Side-chain chemistry at a nanobody interface with a DUF29 protein

How does a binder cover exposed hydrophobic side chains while satisfying the charges that lie among them? That is the problem posed by this site on a DUF29 domain-containing protein from Methylobacterium, where a largely helical surface mixes leucine, alanine and tryptophan with arginine, lysine and aspartate. All structures and binding changes described here come from computation, and none from experiment.

Target sequence: MVEPAPGTPAALVRRLLANLLKAALTADDRHSLAWRQEARRIRSQLMANPSALERLKIDGLWWLAIGDAEAPELRAEEKMIEWGQPKICPITIAEISASDFDVDRAVQHLRETAATG

Starting nanobody: QWQLVESGGGLVQAGGSLRLSCTASGFTYRIEGTGWYRQTAGNEREWVAFISSGGRTRYADSVKGRFTISRDNAKNTVYLQMNSLKPEDTAVYYCAAFYYTDDENDFYWGQGTPVTVSS

Predicted complex (target, then binder):
Amino acid sequence: MVEPAPGTPAALVRRLLANLLKAALTADDRHSLAWRQEARRIRSQLMANPSALERLKIDGLWWLAIGDAEAPELRAEEKMIEWGQPKICPITIAEISASDFDVDRAVQHLRETAATG
Amino acid sequence: QWQLVESGGGLVQAGGSLRLSCTASGFTYRIEGTGWYRQTAGNEREWVAFISSGGRTRYADSVKGRFTISRDNAKNTVYLQMNSLKPEDTAVYYCAAFYYTDDENDFYWGQGTPVTVSS
């Protein structure tokens, strides 16, 4: 059984989504800033070959990212996973690859999705 | 050859229990997560439950508290324990394994196992 290398486009999008989600749902501004910075770094790495993202099916990666976002760094009272489990990722591949993609806007979008729960 | 085989379906009275199994074999890439879905005639497949390779579980609202998804890594098998069954749980149940490679990601589907809950 082959594990994918950690730098594959799918693995990077999974990690990107997890960092955006953690940044959106924590009440701790220092943790949120650190996760946003990691998201920016990952997005920069993806944009070295943006055509590779076009083939990805984001919804499966989104479900894995929700599980990844249950990071030990989050306080136990933060309810990231149960606030909203939309079956469809709120962020599209096209949005991630767009020249105007912005991590802070993406985090705010995810926060607004969470606020409805 | 990749295979994903469901078993454990059948006929049960309302209030009863069934355990579905989904056994994977021949996969050349790591299965990152496994889901259970169900489908009634004329309708789209409905998501039921999901378990990631890290062990985290999620459930559709309609089954929370009644169904439990679990995994036995030694047998490459994911289970769906279905308790307090209702006639509306009647469907063909499918397991689906999510994987990704260097070039793609997708769900790989089993053939389905029918479940009938009689009133």
């Amino acid at each position: 059984m082959v594990e994918p290398a950690p730098g594959t486009p799918a693995a990077l999008v999974r990690r990107l989504l997890a960092n955006l989600l953690k940044a959106a749902l924590t009440a701790d501004d220092r943790h949120s800033l650190a996760w946003r910075q990691e998201a920016r770094r990952i997005r920069s790495q993806l944009m070295a070959n943006p055509s590779a993202l076009e083939r990805l099916k984001i919804d499966g990666l989104w479900w894995l990212a929700i599980g990844d976002a249950e990071a030990p760094e989050l306080r136990a009272e933060e309810k990231m996973i149960e606030w909203g489990q939309p079956k469809i990722c709120p962020i599209t591949i096209a949005e991630i690859s767009a020249s105007d993609f912005d991590v802070d806007r993406a985090v705010q979008h995810l926060r607004e999705t969470a606020a409805t729960g | 050859q990749w295979q994903l085989v469901e078993s454990g379906g059948g006929l049960v009275q309302a209030g009863g229990s069934l355990r579905l199994s989904c056994t994977a074999s021949g996969f050349t890439y790591r299965i990152e997560g496994t889901g259970w879905y169900r489908q009634t005639a004329g309708n789209e497949r409905e998501w039921v439950a999901f378990i990631s390779s890290g062990g985290r579980t999620r459930y559709a609202d309609s089954v929370k508290g009644r169904f439990t998804i679990s995994r036995d890594n030694a047998k490459n098998t994911v289970y769906l324990q279905m308790n307090s069954l209702k006639p509306e749980d009647t469907a063909v149940y499918y397991c689906a394994a999510f994987y990704y490679t260097d070039d793609e990601n997708d769900f790989y589907w089993g053939q389905g196992t029918p479940v009938t809950v009689s009133s």

Numbering runs sequentially along each chain and follows no antibody scheme. Every change is in the nanobody, and each mutant is made from and compared with the template, the best design so far.

1. Q: What happens when Y100F removes a hydroxyl from CDR3? A: Predicted binding is far weaker. Binder Tyr100 rests against target Pro4, Ala10, Ala11 and Leu61 and hydrogen-bonds to Arg14, whereas the mutant has no reliably modelled bound arrangement. An aromatic ring alone appears insufficient here.

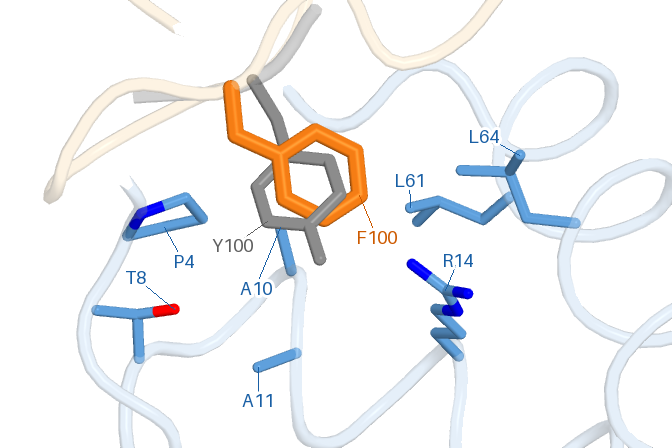
Y100F is shown with the old side chain in gray, the new one in orange, and target residues including Ala10, Arg14 and Leu61 in blue. Only one of the repeated predictions is pictured each time, with dashes for its possible hydrogen bonds; the description keeps to bonds found in a majority of the models.

2. Q: How does F107W, a larger ring system in CDR3, fare? A: It is predicted to stabilize the complex, and this mutant becomes the template. Binder Phe107 touches only target Gly60. Tryptophan keeps that contact, extends to target Asp59 and Trp63, and hydrogen-bonds to Asp59, while binder Asp102 picks up target Thr8. The indole probably helps by offering both a broader surface and an NH donor.

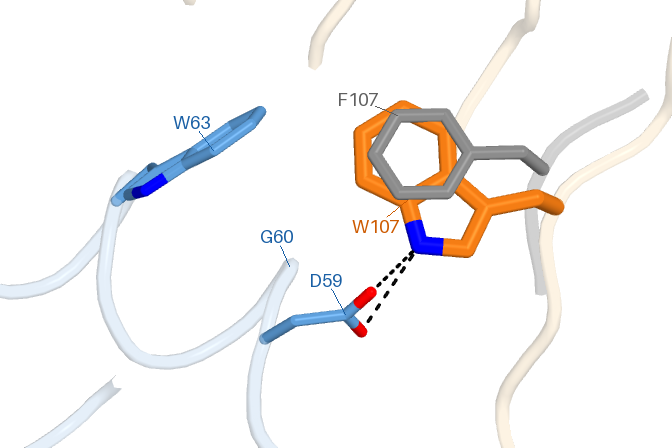
F107W is shown beside target Asp59, Gly60 and Trp63.

3. Q: What follows from trimming two CDR1 side chains with T28G+E32D? A: The mutant is a much poorer predicted binder. In the template, Thr28 shares a backbone hydrogen bond with target Val2, and Glu32 forms a salt bridge with target Arg14 while touching Leu64. The mutant cannot be placed with confidence. Aspartate may fall short of the arginine, or glycine may loosen the loop, but the effects cannot be separated.

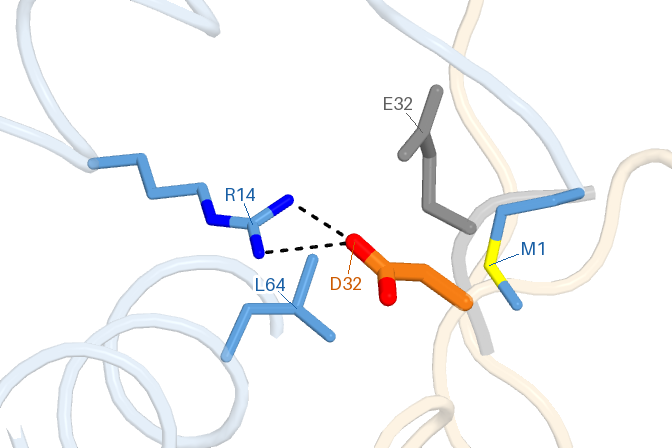
E32D is shown with target Met1, Arg14 and Leu64.

4. Q: What if Y100E puts an acid near target Arg14? A: This is predicted to impair binding severely. The template's tyrosine covers target Pro4, Ala10, Ala11 and Leu61, and no dependable complex emerges with glutamate. That nonpolar patch is probably a costly place for a carboxylate, even with an arginine nearby.

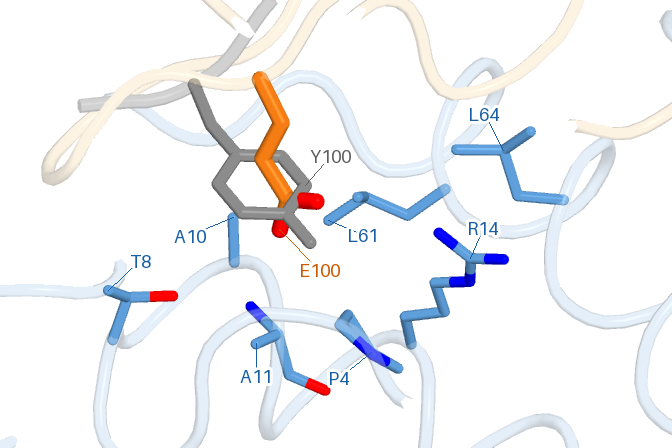
Y100E appears among target residues including Ala10, Ala11, Arg14 and Leu61.

5. Q: How does Y100F behave now that the template carries Trp107? A: Predicted binding is again far weaker. Phenylalanine keeps target Pro4, Ala10 and Leu61 but trades Ala11 for Leu64, and neighbouring CDR3 contacts shift. This template shows no hydrogen bond from Tyr100 to target Arg14, so losing that bond cannot be the whole explanation. The hydroxyl may also help position the ring.

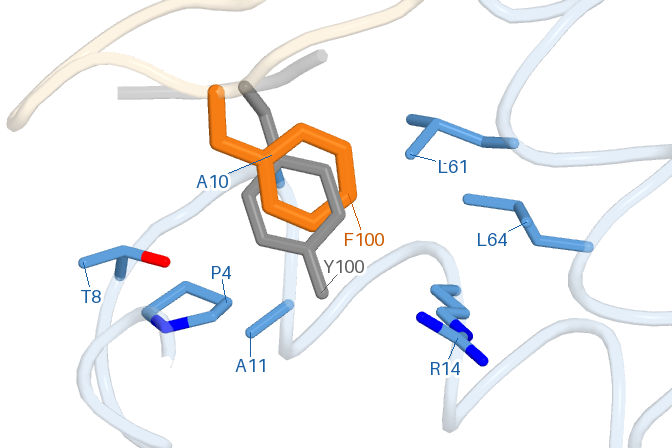
Y100F is drawn with target residues including Pro4, Ala11, Leu61 and Leu64.

6. Q: What comes of F50M+D106W, which removes a ring from CDR2 and adds one to CDR3? A: The pair is predicted to destabilize the complex greatly. Binder Phe50 lies against target Trp63 and Leu64, and binder Asp106 forms a salt bridge with target Lys57. The mutant's contacts are uncertain. Losing the flat ring, the charge pair or both could account for the result.

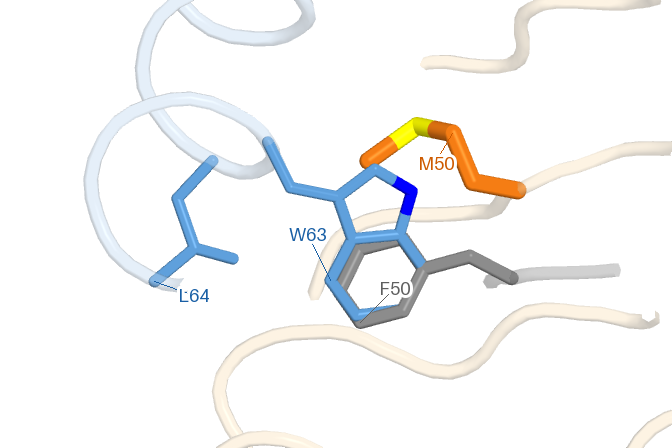
F50M is shown next to target Trp63 and Leu64.

7. Q: What does T101M do in CDR3? A: It gives a far poorer predicted binder. Threonine only grazes target Pro4 and Thr8, and methionine grazes Thr8. Among other shifts, binder Tyr100 regains its hydrogen bond to target Arg14, while binder Tyr37 loses target Trp63. These mixed contacts do not explain so large a drop.

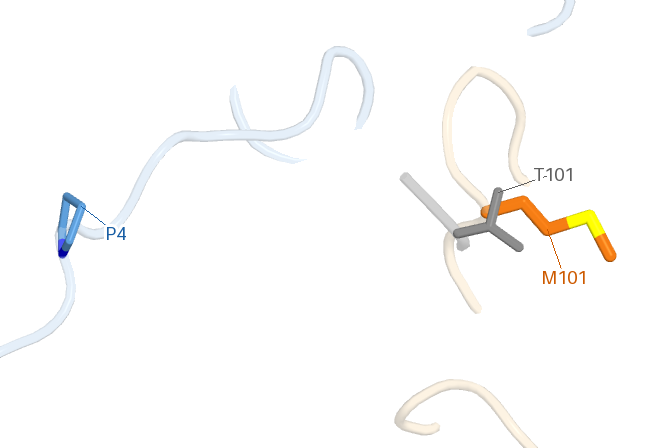
T101M is shown near target Pro4.

8. Q: How does the complex respond to R30H in CDR1? A: Predicted binding is about the same, and the template stays. Binder Arg30 touches target Met1, forms a salt bridge with Glu3 and shares a backbone hydrogen bond with Val2. Histidine simply lies against target Val2, Glu3 and Pro4, and binder Thr28 also loses its bond to Val2. These polar links to the target's N-terminus seem dispensable, though a bond gained from binder Arg56 to target Gly67 may compensate.

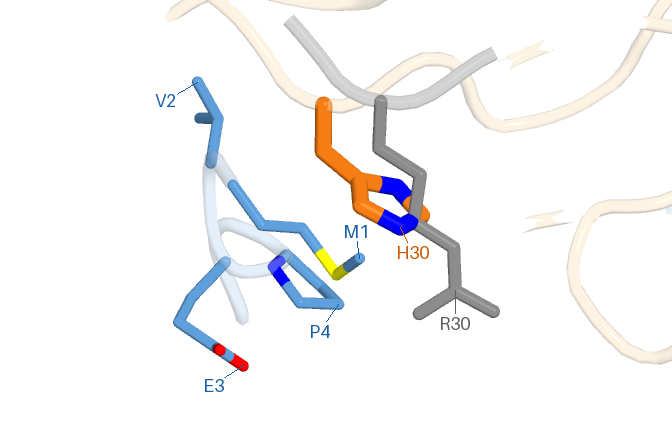
R30H appears alongside target Met1, Val2, Glu3 and Pro4.

9. Q: What is the effect of F98R in CDR3? A: It is predicted to impair binding sharply. Binder Phe98 covers target Gly60, Leu61 and Leu64, and the arginine mutant finds no convincing placement. Glycine leaves room on the helix for a ring to settle beside the leucines, where a charge would probably lose water without gaining a partner.

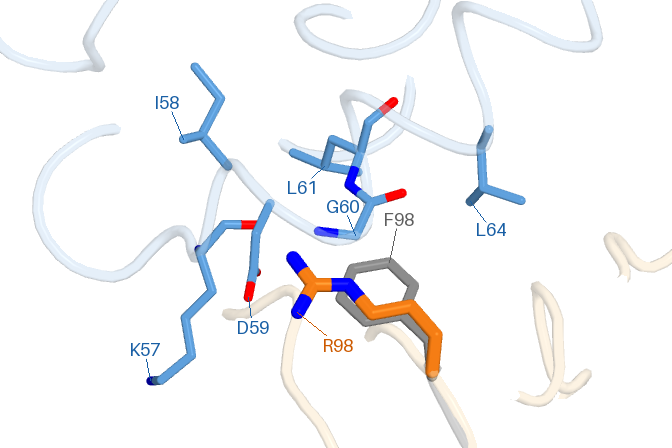
F98R is overlaid on the template's pose, with target residues including Gly60, Leu61 and Leu64.

10. Q: What about Y29L, from aromatic to aliphatic in CDR1? A: Predicted binding is much weaker. Binder Tyr29 contacts target Val2 and Pro4, while the leucine mutant's position is unresolved. Since mutant 8 loses that Val2 contact without penalty, the tyrosine may also matter for the shape of its own loop.

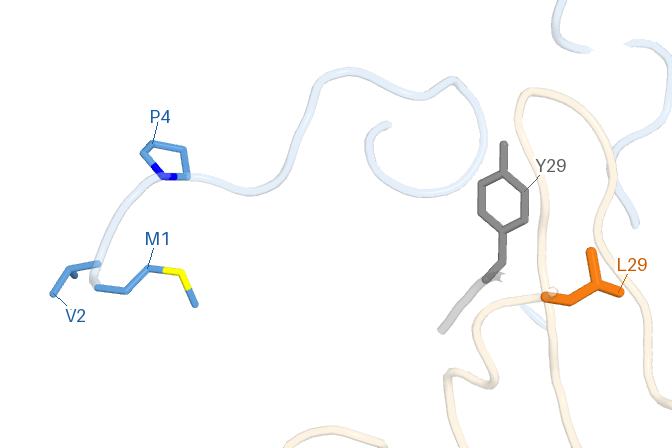
Y29L is shown with target Met1, Val2 and Pro4.

11. Q: Where does Y59D, a new charge in CDR2, leave the design? A: Predicted binding is essentially unchanged, and the change is not kept. Neither residue makes a lasting contact with the target, which probably explains the tolerance. Binder Asp102 loses target Thr8 at no evident cost.

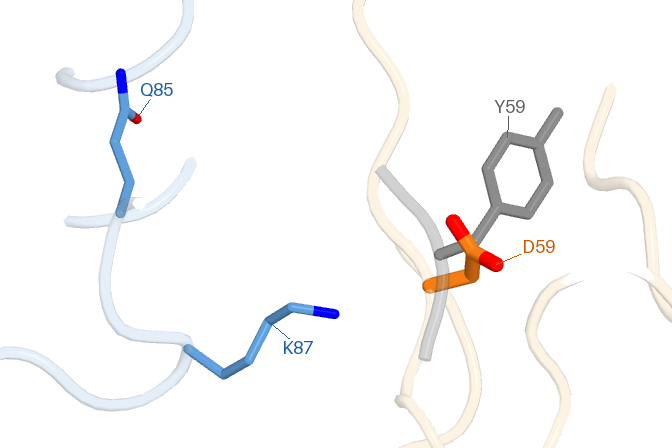
Y59D is drawn with target Gln85 and Lys87.

12. Q: And if both tyrosines become aliphatic, in Y29I+Y59L? A: The mutant is a poorer predicted binder. Ile29 only brushes target Met1 and Val2, where tyrosine sits against Val2 and Pro4, and Leu59 makes no steady contact. Mutants 10 and 11 point to position 29 as the likelier cause, although this pair does not isolate it.

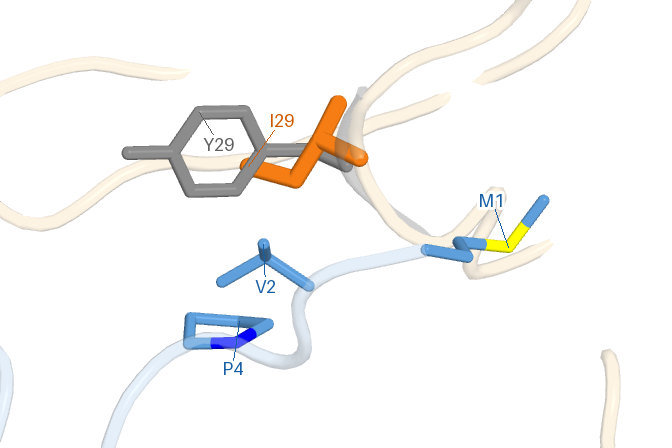
Y29I appears beside target Met1, Val2 and Pro4.

13. Q: What happens when R58L removes a charge from CDR2? A: It is predicted to improve binding, and it joins the template. Binder Arg58 contacts target Ile66 and Gln85, whereas leucine contacts Ile66 and Trp63. A compact hydrocarbon plausibly suits these two nonpolar side chains better than a long, charged one does.

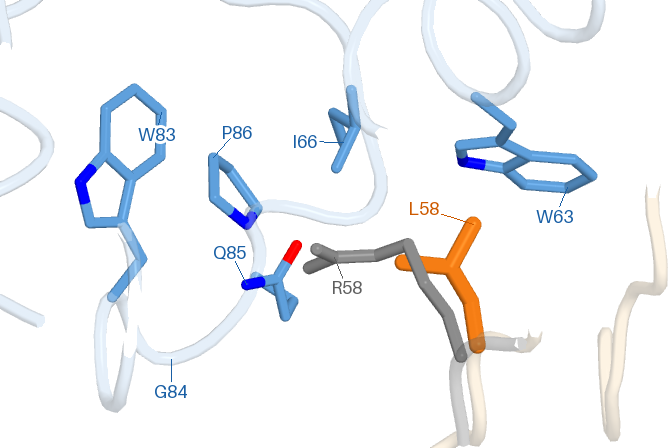
R58L is shown with target residues including Trp63, Ile66 and Gln85.

14. Q: How does E32R+N105D, altering charges in CDR1 and CDR3, turn out? A: It is predicted to destabilize the complex severely. In the template, Glu32 pairs with target Arg14, while Asn105 touches target Leu56 and Lys57 and hydrogen-bonds to the Lys57 backbone. The mutant yields no trustworthy geometry. Repulsion between binder Arg32 and target Arg14 is a reasonable suspicion, but this pair alone cannot establish it.

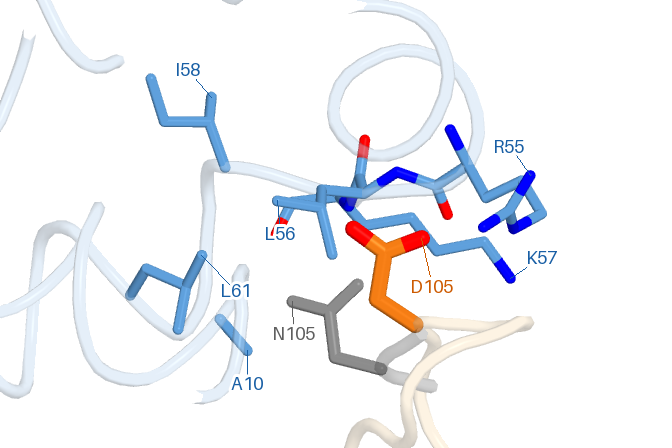
N105D is overlaid on the template's pose, near target residues including Leu56, Lys57 and Leu61.

15. Q: What does a small hydrophobic side chain do in Y100V? A: Predicted binding is weaker. Valine retains target Pro4 and Ala10 but gives up the tyrosine's contacts with Ala11 and Leu61, so it appears too short to span the patch. The contacts do not explain why it costs less than phenylalanine does in earlier templates.

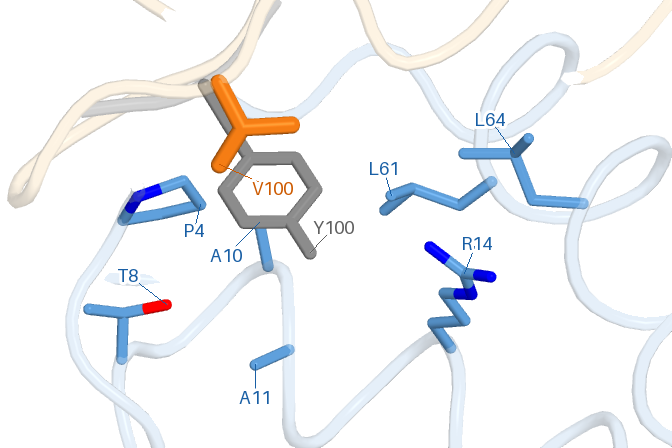
Y100V is shown among target residues including Pro4, Ala10, Ala11 and Leu61.

16. Q: What results from making two polar positions nonpolar with T28V+N105I? A: This is a far poorer predicted binder. Binder Thr28 and Asn105 hydrogen-bond to the target backbone at Val2 and Lys57 respectively, and the mutant has no well-defined bound position. Valine can still offer the same main-chain bond, but isoleucine cannot replace a side-chain one. That makes N105I the likelier, though unproven, cause.

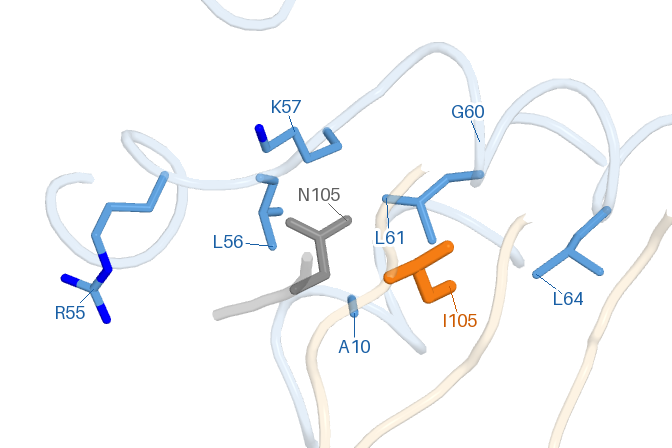
N105I appears with target residues including Leu56, Lys57 and Leu61.

17. Q: What does R56S+N105D, across CDR2 and CDR3, bring? A: Predicted binding is stronger, and both changes enter the template. Ser56 gives up the arginine's salt bridge with target Glu70 and only skims Gly67. Asp105 keeps the asparagine's contacts and its hydrogen bond to the target Lys57 backbone, and adds Leu61. Binder Tyr100 also regains its bond to target Arg14. An acid may suit the nearby target Arg55 and Lys57, but neither change can be credited alone. The result does strengthen the case against E32R in mutant 14.

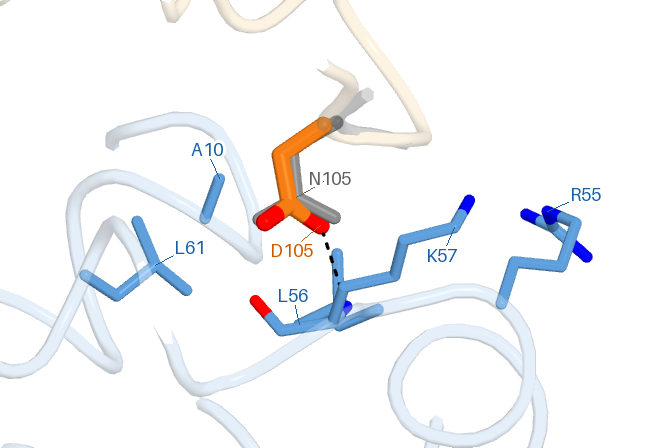
N105D is shown with target Ala10, Arg55, Leu56, Lys57 and Leu61.

18. Q: What if E104K reverses the neighbouring charge in CDR3? A: Predicted binding holds about level, so the template keeps Glu104. Glutamate makes only glancing contact with target Arg55 and Leu56, and lysine does likewise while also brushing Ala10. Charge probably matters little at such a loosely engaged position.

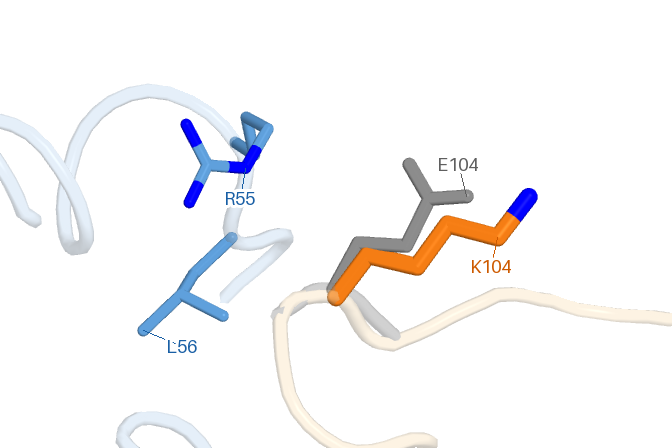
E104K is drawn beside target Arg55 and Leu56.

19. Q: How does Y100E fare in the present template? A: It is predicted to impair binding greatly. Tyrosine contacts target Ala10, Ala11 and Leu61 and hydrogen-bonds to Arg14. Glutamate keeps only Ala10 and forms no salt bridge with Arg14, so it seems to surrender packing for nothing in return.

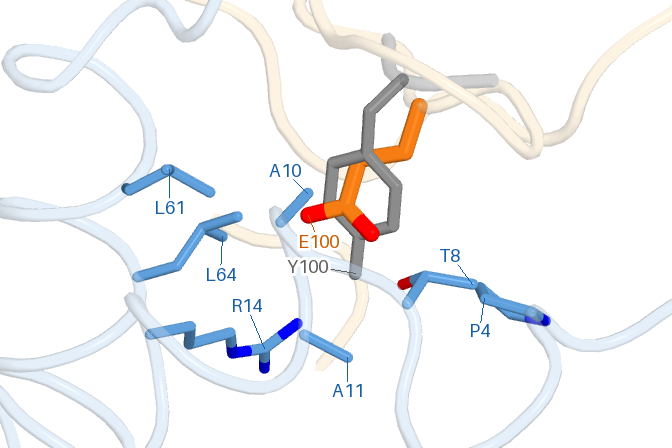
Y100E is shown with target residues including Ala10, Ala11, Arg14 and Leu61.

The best design overall is mutant 17, which carries R56S+R58L+N105D+F107W. It is a far better predicted binder than the starting nanobody, and its interface is modelled with confidence.

Final sequence: QWQLVESGGGLVQAGGSLRLSCTASGFTYRIEGTGWYRQTAGNEREWVAFISSGGSTLYADSVKGRFTISRDNAKNTVYLQMNSLKPEDTAVYYCAAFYYTDDEDDWYWGQGTPVTVSS

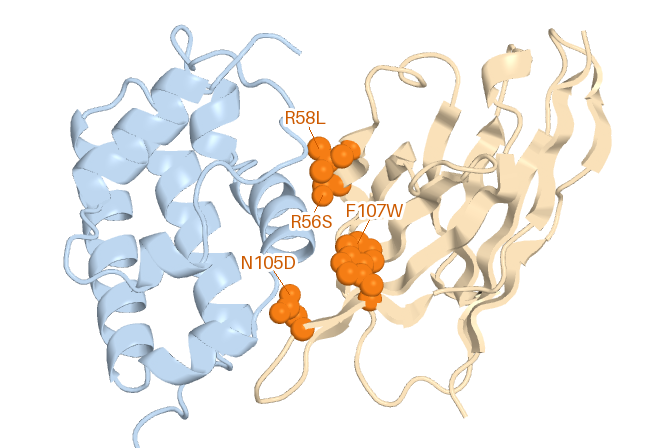
The whole final complex is shown with the target in pale blue, the binder in pale orange, and the side chains that differ from the start as orange spheres.

What, then, does this target want from a binder? The predictions favor aromatic and hydrophobic cover for the target helix bearing Gly60, Leu61, Trp63, Leu64 and Ile66. Binder Phe98 lies over the glycine and leucines, while binder Trp47, Phe50, Leu58 and Trp107 gather around target Trp63, with Trp107 also donating a hydrogen bond to target Asp59. At binder position 100 they favor tyrosine over every alternative tried, spanning target Ala10, Ala11 and Leu61 within reach of Arg14.

Around that core, the favored design sets acids against the target's basic residues: binder Glu32 pairs with target Arg14, binder Asp106 pairs with target Lys57, and binder Asp105 hydrogen-bonds to that lysine's backbone. The predictions argue against putting charge at binder positions 98 and 100, replacing Tyr29 with an aliphatic residue, or exchanging Thr101 for methionine. Less directly, since the evidence comes from paired changes, they discourage altering Glu32, Phe50 or Asp106, or making position 105 nonpolar. Binder positions 30, 59 and 104 tolerate the changes tried, with no predicted gain.